Target, Endonuclease VII: MIWTKDKLWELKELYENPFNNAKEIAEHFNMSVRELYNLAHRKGFVRGTYQEFGYQKCSTCKQILEANSDNFYINKNYKNGFGYECRPCARKRRMKKYYINKDVEK

Starting nanobody (numbered sequentially, not by an antibody scheme): EVQLQESGGGLVQAGGSLRLSCAASGSIFRVLNMGWYRQAPGKQREVVAVIKALGKTYYVDSVKGRFTISRDNAKNTVYLQMNSLKPEDTAVYYCNVLGGPRGGGEEWGKGTLVTVSS

Modelled complex:
Amino acid sequence: MIWTKDKLWELKELYENPFNNAKEIAEHFNMSVRELYNLAHRKGFVRGTYQEFGYQKCSTCKQILEANSDNFYINKNYKNGFGYECRPCARKRRMKKYYINKDVEK
Amino acid sequence: EVQLQESGGGLVQAGGSLRLSCAASGSIFRVLNMGWYRQAPGKQREVVAVIKALGKTYYVDSVKGRFTISRDNAKNTVYLQMNSLKPEDTAVYYCNVLGGPRGGGEEWGKGTLVTVSS
């Protein structure tokens, strides 16, 4: 593949966004995932974090949710002001018996 | 920075169709994951559909099979095709960036009103 500045910029933006799957990016550019990681390493592209994008992973169910009071309880002991267990998971833990797990799929 | 403008809302009878458009500015559009959201009176804004930069889509259950999100990178535009509309779909509809560039896309536009009458 011939890497124009425009294509390389596109690859960088897609790669550094943690919501983008590396396999999908590699397929888009007609390369293997290994080749993608090697190129990113050579160019200094670094995967972004969910926190940089305003999200966090629930410590229990591992779902990626917007870091806000709708999804997490306020906790002033944490830097971002929220606990890391999502509201549905915290409710199930308090009940100790039974759960209804609703994935927030966007 | 991305500026977004929604259009295409209106009054439509139940069972009807509408297509919403979200025009974006800037060359960064083609690498953004985009979503349509809606807010009914007295309710919180909710996600309706998402389209990722590389084309994968997600829908909430209440619209699955009726709504289709799509994008045209040449026109910097996201669409929401809404078919089989119900009165419950009445809301102001917004587009926005989901998990976008570092720093996030947290600016909300004015939206476009969709009213579905019985």

All structures and outcomes here come from computed predictions, not from measurements.

## Round 1: V31I and L54I

Binder V31 in CDR1 lies against target W9, E10, E13 and L14, and binder L54 in CDR2 against target L14, E24, I25 and H28. Predicted binding after V31I and L54I is worse than that of the starting design, which remains the parent. The variant cannot be placed reliably on the target. Isoleucine may fit these helical surfaces poorly, but the two effects are not separated.

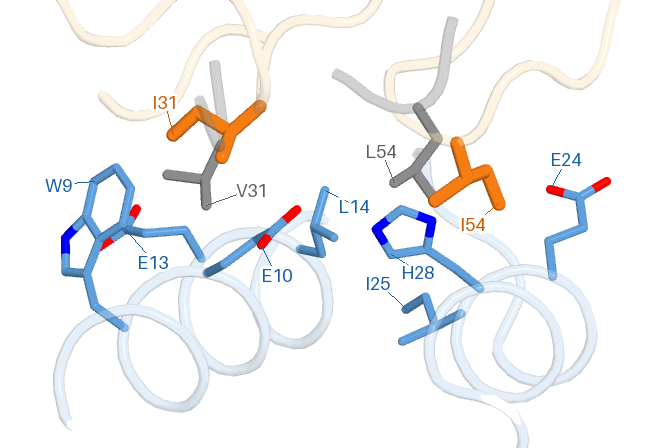
V31I and L54I near target W9, L14, I25 and H28, with old side chains gray, new ones orange and target residues blue. In every panel, a dashed line is a polar contact in that particular model; the discussion ignores those that don't recur across predictions.

## Round 2: G103Y

Binder G103 in CDR3 forms a backbone-to-backbone hydrogen bond with target E52. One would expect the G103Y variant to bind more tightly than the parent, and it becomes the new parent. In place of the backbone bond, the tyrosine hydrogen-bonds to target E13 and rests against target F53. Its ring and hydroxyl probably suit a site offering both aromatic and polar partners.

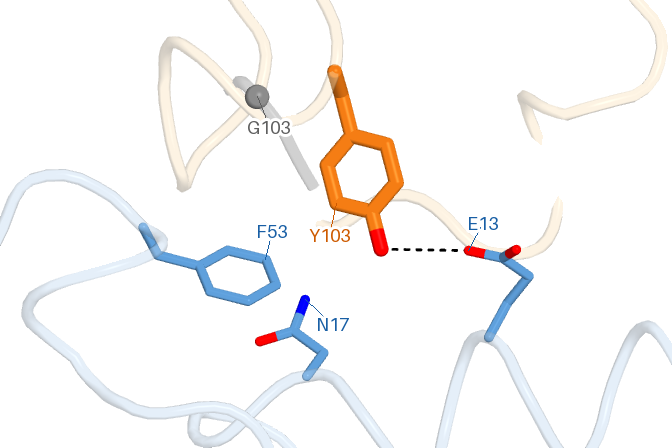
G103Y with target E13, N17 and F53, the earlier binder superimposed on the new pose.

## Round 3: R30H and L54F

Binder R30 in CDR1 forms a salt bridge with target D6 and leans on target W9, while binder L54 sits among target L14, E24, I25 and H28. Carrying R30H and L54F, the nanobody is predicted to be a far weaker binder than the parent, and both are dropped. No dependable binding mode emerges. Histidine, shorter and mostly neutral, is unlikely to preserve the salt bridge, and phenylalanine may crowd the leucine's site.

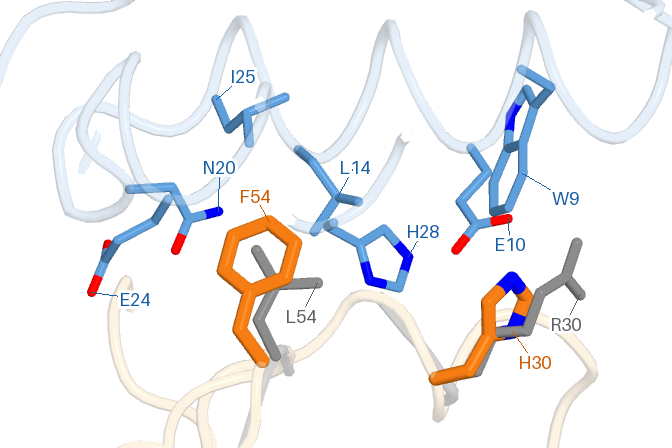
R30H and L54F with target W9, E10, L14, E24, I25 and H28.

## Round 4: I28T

Binder I28 in CDR1 rests on target W9. Modelled binding after I28T is on par with that of the parent, which is retained. Threonine meets the same tryptophan, suggesting that this contact does not need a large hydrophobic side chain.

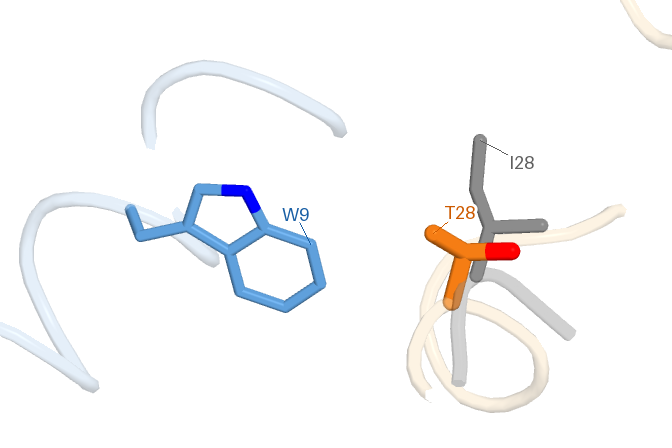
I28T beside target W9.

## Round 5: L54F and G99L

Binder L54 contacts target L14, E24, I25 and H28, whereas binder G99 in CDR3 only grazes target F53 and Y55. One would expect the variant with L54F and G99L to bind more weakly than the parent, so neither is kept. Its position on the target is uncertain. Both substitutions add bulk, and either could exceed the available space.

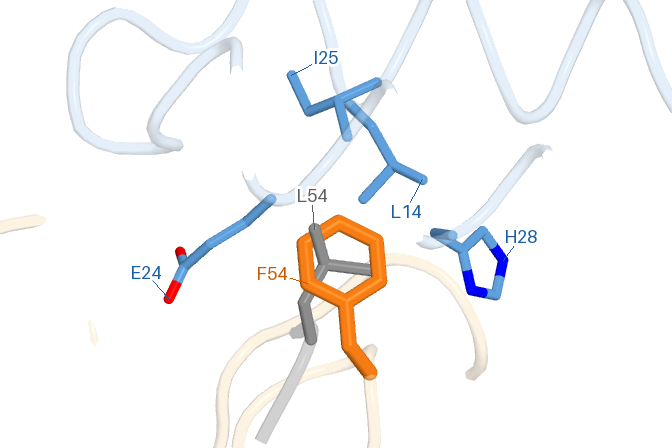
L54F among target L14, E24, I25 and H28.

## Round 6: L54A and P101N

Binder L54 occupies the site around target L14 and I25, and binder P101 in CDR3 lightly brushes target F53 and G54. With L54A and P101N, the nanobody is predicted to be a much weaker binder, and the parent stands. The complex is too uncertain to assign contacts. Alanine would remove most of the leucine's hydrophobic surface, although the asparagine may also contribute to the loss.

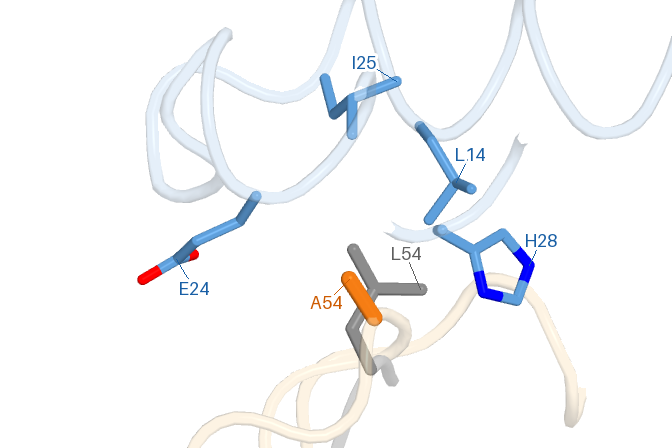
L54A among target L14, E24, I25 and H28.

## Round 7: L54N

Binder L54, the neighbour of target L14, E24, I25 and H28, now changes alone. Computed binding after L54N is far worse than that of the parent, and leucine stays. The variant has no reliable placement. Because asparagine is roughly leucine-shaped but polar, the result suggests that this site needs nonpolar packing, plausibly against target L14 and I25.

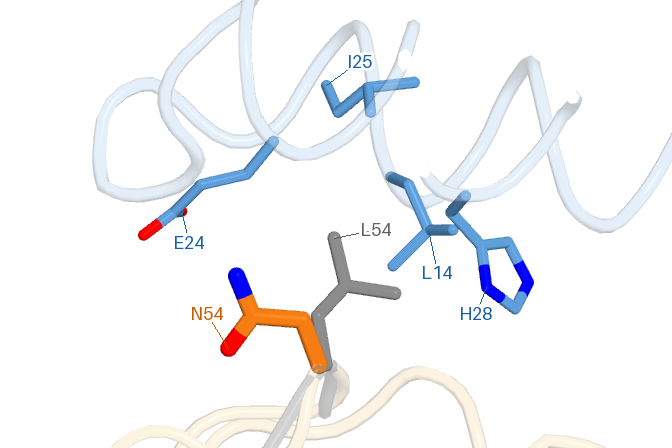
L54N superimposed on the parent's pose, with target L14, E24, I25 and H28.

## Round 8: Y103E

Binder Y103 hydrogen-bonds to target E13 and lies against target F53. One would expect the Y103E variant to bind far more weakly than the parent, and it is discarded. Its contacts cannot be assigned with confidence. The likely costs are the loss of the aromatic ring and the introduction of a negative charge near target E13.

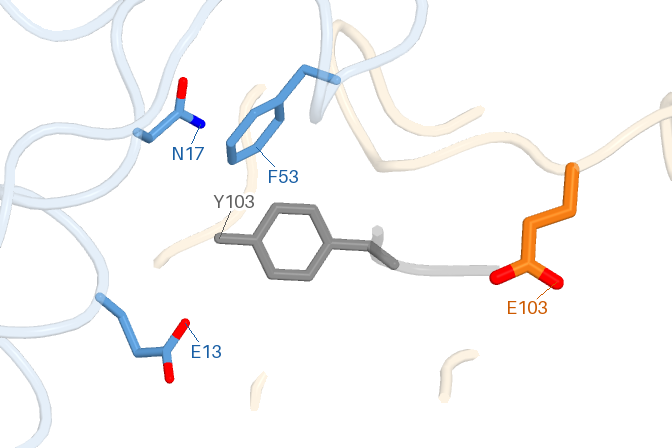
Y103E superimposed on the parent's pose, with target E13, N17 and F53.

## Round 9: L98P

Binder L98, near the start of CDR3, makes only glancing contact with target Y55. Carrying L98P, the nanobody is predicted to be a far weaker binder than the parent, which is kept. No well-defined complex results. So slight a contact hardly explains the loss; proline, which restricts the backbone and lacks an amide hydrogen, may distort the base of the loop.

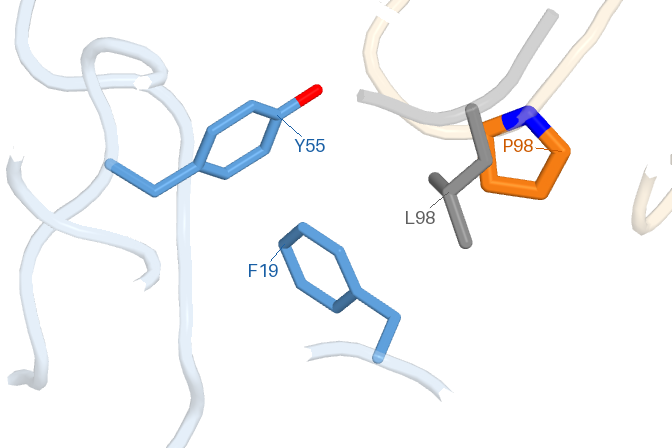
L98P near target F19 and Y55.

## Round 10: R102K

In the parent, binder R102 in CDR3 lies along target F53. Predicted binding after R102K matches that of the parent, and arginine is retained. Lysine keeps the contact, while a salt bridge between binder K56 and target E24 disappears elsewhere. Either long, basic side chain seems able to lay its aliphatic portion against the ring.

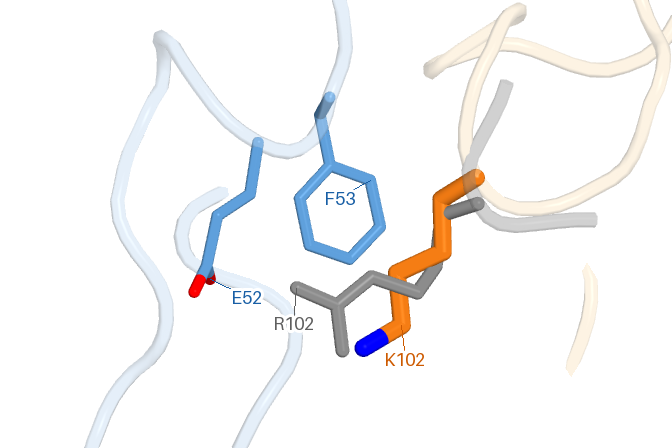
R102K with target E52 and F53.

## Round 11: K52W

Binder K52 in CDR2 hydrogen-bonds to the backbone of target F19 and forms a salt bridge with target E24. One would expect the K52W variant to bind about as tightly as the parent, which stays in place. Tryptophan keeps the hydrogen bond but not the salt bridge. Binder L98 gains packing against target F19, and binder L54 loses contact with target L14, so gains and losses may cancel.

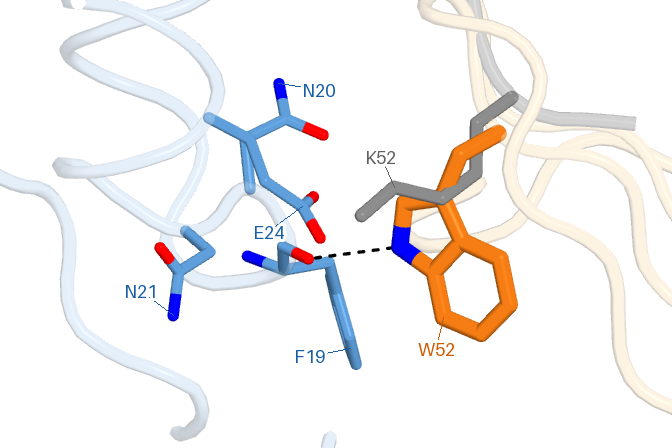
K52W with target F19, N20, N21 and E24.

## Round 12: S27K

Binder S27 in CDR1 only just reaches target W9. With S27K, the nanobody is predicted to bind much as the parent does, and the substitution is not adopted. Lysine makes fuller contact with the tryptophan. This may add little because binder I28, R30 and V31 already surround that residue.

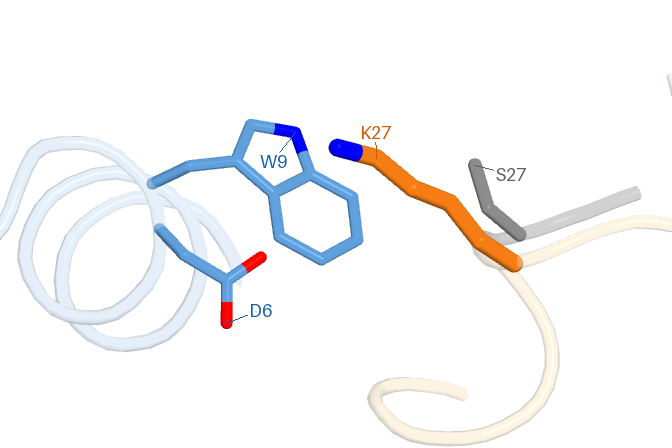
S27K near target D6 and W9.

## Round 13: R30S and K52T

Binder R30 pairs with target D6 and touches target W9; binder K52 pairs with target E24 and bonds to the backbone of target F19. Modelled binding after R30S and K52T is worse than that of the parent, and both are dropped. The variant's binding geometry is unresolved. Short, neutral side chains cannot replace the salt bridges to this acidic surface, a plausible cause, though the share of each substitution is unknown.

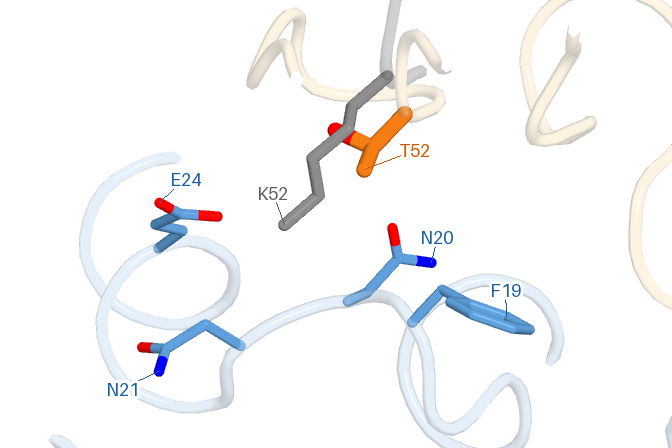
K52T with target F19, N20, N21 and E24.

## Round 14: L98V and P101G

Binder L98 skims target Y55, and binder P101 skims target F53 and G54. One would expect the variant with L98V and P101G to bind more weakly than the parent, which is retained. The valine has no consistent target contact, and the glycine only brushes target E52 and F53. Binder R102 gains a salt bridge with target E16, while binder K56 loses its bridge with target E24. Reduced packing or a more flexible CDR3 could be responsible.

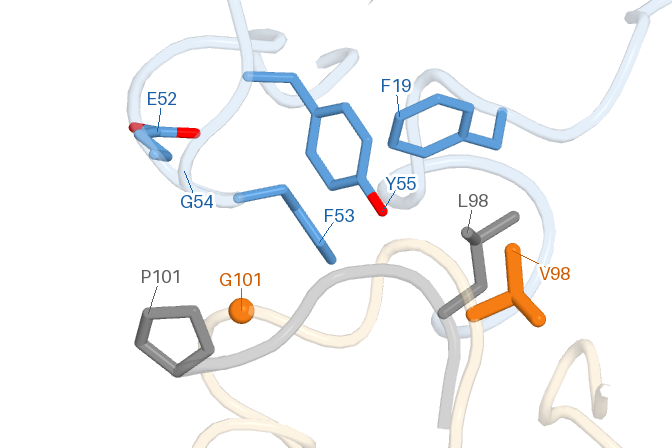
L98V and P101G with target F19, E52, F53, G54 and Y55.

## Round 15: P101I

Binder P101, in marginal contact with target F53 and G54, now changes alone. Carrying P101I, the nanobody is predicted to be a stronger binder than the parent and replaces it. Isoleucine settles against target F53. The larger hydrophobic side chain probably covers aromatic surface that proline scarcely reaches.

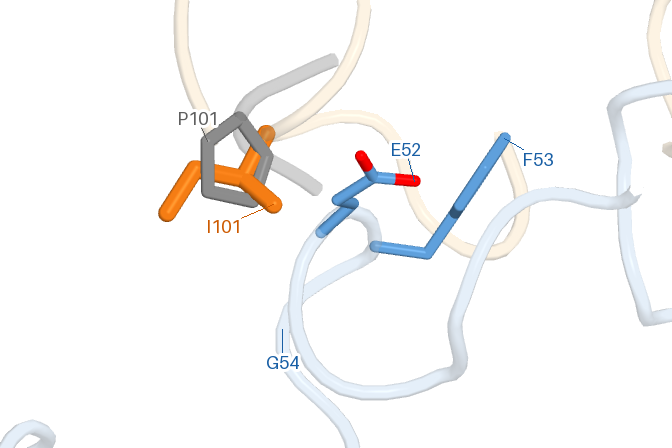
P101I with target E52, F53 and G54.

## Round 16: L54V

Binder L54 still contacts target L14, E24, I25 and H28. Computed binding after L54V is worse than that of the parent, so leucine is kept. Valine preserves the other contacts but no longer reaches target I25, and binder framework residue Q44 loses its packing against target D70. Hydrophobicity alone appears insufficient here; leucine's length and shape probably matter too.

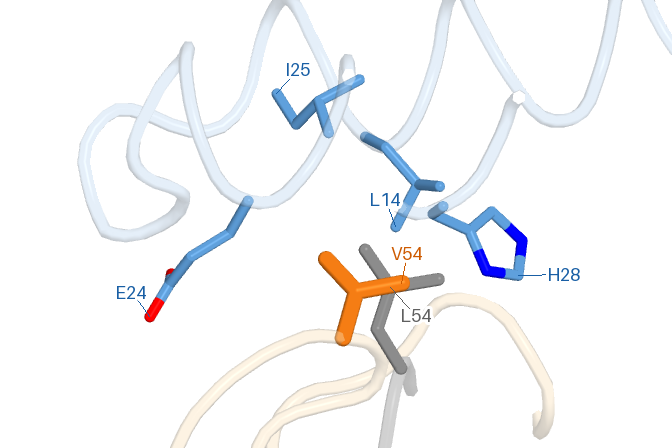
L54V among target L14, E24, I25 and H28.

## Round 17: K52F and K56R

Binder K52 bonds to the backbone of target F19, touches target N20 and pairs with target E24. Binder K56, also in CDR2, only grazes target E24 in this parent. One would expect the variant with K52F and K56R to bind more tightly, and it becomes the parent. The new phenylalanine lies against target F19, while the arginine takes over both the backbone hydrogen bond and the salt bridge. The pair seems to add aromatic packing without sacrificing those polar bonds, although neither substitution can be credited alone.

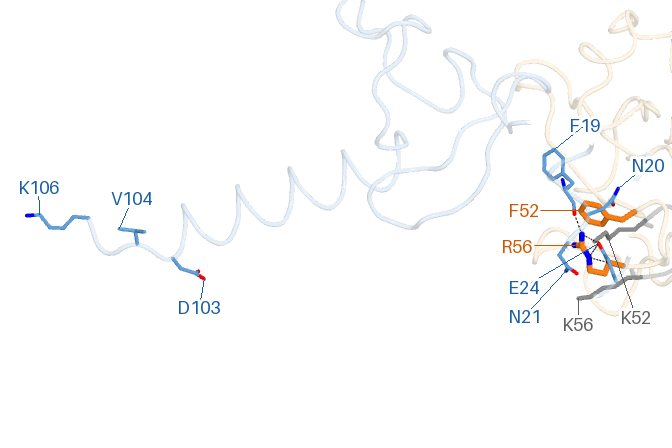
K52F and K56R with target F19, N20, N21 and E24.

## Round 18: G99R

Binder G99 has only slight contact with target F53 and Y55. With G99R, the nanobody is predicted to be a far weaker binder than the parent, and glycine stays. Arginine forms a salt bridge with target E13 and touches target N17 and F53, and binder Y103 gains a hydrogen bond to target E13. However, binder I101 loses its packing against target F53, and binder R102 comes close to the like-charged target K12. Accommodating arginine apparently rearranges CDR3 at a cost that outweighs the new bonds.

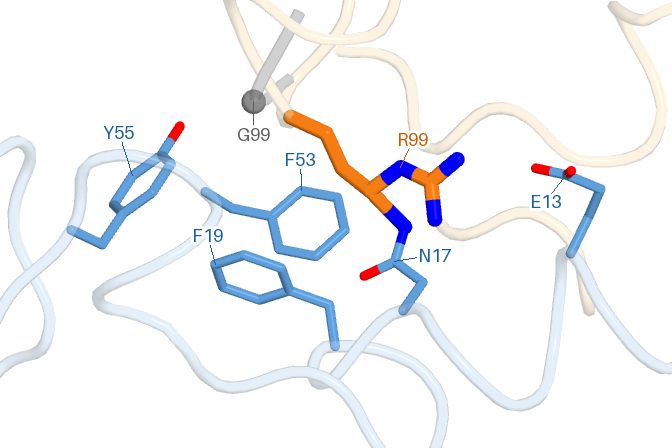
G99R with target E13, N17, F19, F53 and Y55.

## Round 19: V31L

Binder V31 sits against target W9, E10, E13 and L14. Predicted binding after V31L is on par with that of the parent, which is retained. Leucine touches the same residues, but binder R30 loses its salt bridge with target D6 and its contact with target W9. The larger side chain may compensate for displacing its neighbour, or those contacts may contribute little.

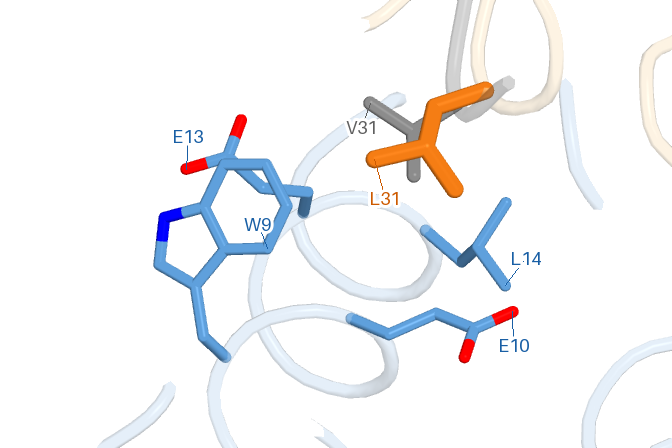
V31L with target W9, E10, E13 and L14.

## Final design and target preferences

The best design is that of round 17, carrying K52F, K56R, P101I and G103Y. It is predicted to bind far better than the starting nanobody, and its interface is modelled with confidence.

Final sequence: EVQLQESGGGLVQAGGSLRLSCAASGSIFRVLNMGWYRQAPGKQREVVAVIFALGRTYYVDSVKGRFTISRDNAKNTVYLQMNSLKPEDTAVYYCNVLGGIRYGGEEWGKGTLVTVSS

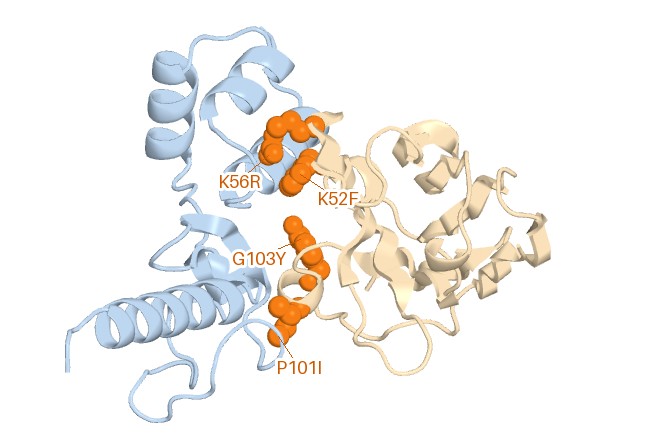
The final complex, with the target pale blue, the binder pale orange and side chains that differ from the start shown as orange spheres.

The predictions favor a binder that covers the target's hydrophobic side chains while offering basic or hydrogen-bonding groups to the acidic residues around them. In CDR2, the clearest preference is for leucine at binder position 54, against target L14, E24, I25 and H28. Every variant that replaces it fares worse, although only asparagine and valine are tested alone. Nearby, binder F52 and R56 are favored together, giving target F19 an aromatic partner and a backbone hydrogen bond, and target E24 a positive charge.

In CDR3, the predictions favor surrounding target F53 with a hydrophobic residue at binder position 101, arginine or lysine at 102 and tyrosine at 103, which in the final model hydrogen-bonds to target N17. Binder L98, against target F19 and Y55, and the small binder G99 are best retained.

CDR1 covers target W9 and is more permissive, accepting lysine at binder position 27, threonine at 28 or leucine at 31 without clear predicted gain. In the final model, binder R30 forms salt bridges with target D6 and E10, and binder Q44, never varied, hydrogen-bonds to target D70.

The predictions disfavor a polar or shorter residue at binder position 54, proline at 98, a bulky residue such as arginine at 99, glutamate at 103, and short, neutral residues at both 30 and 52.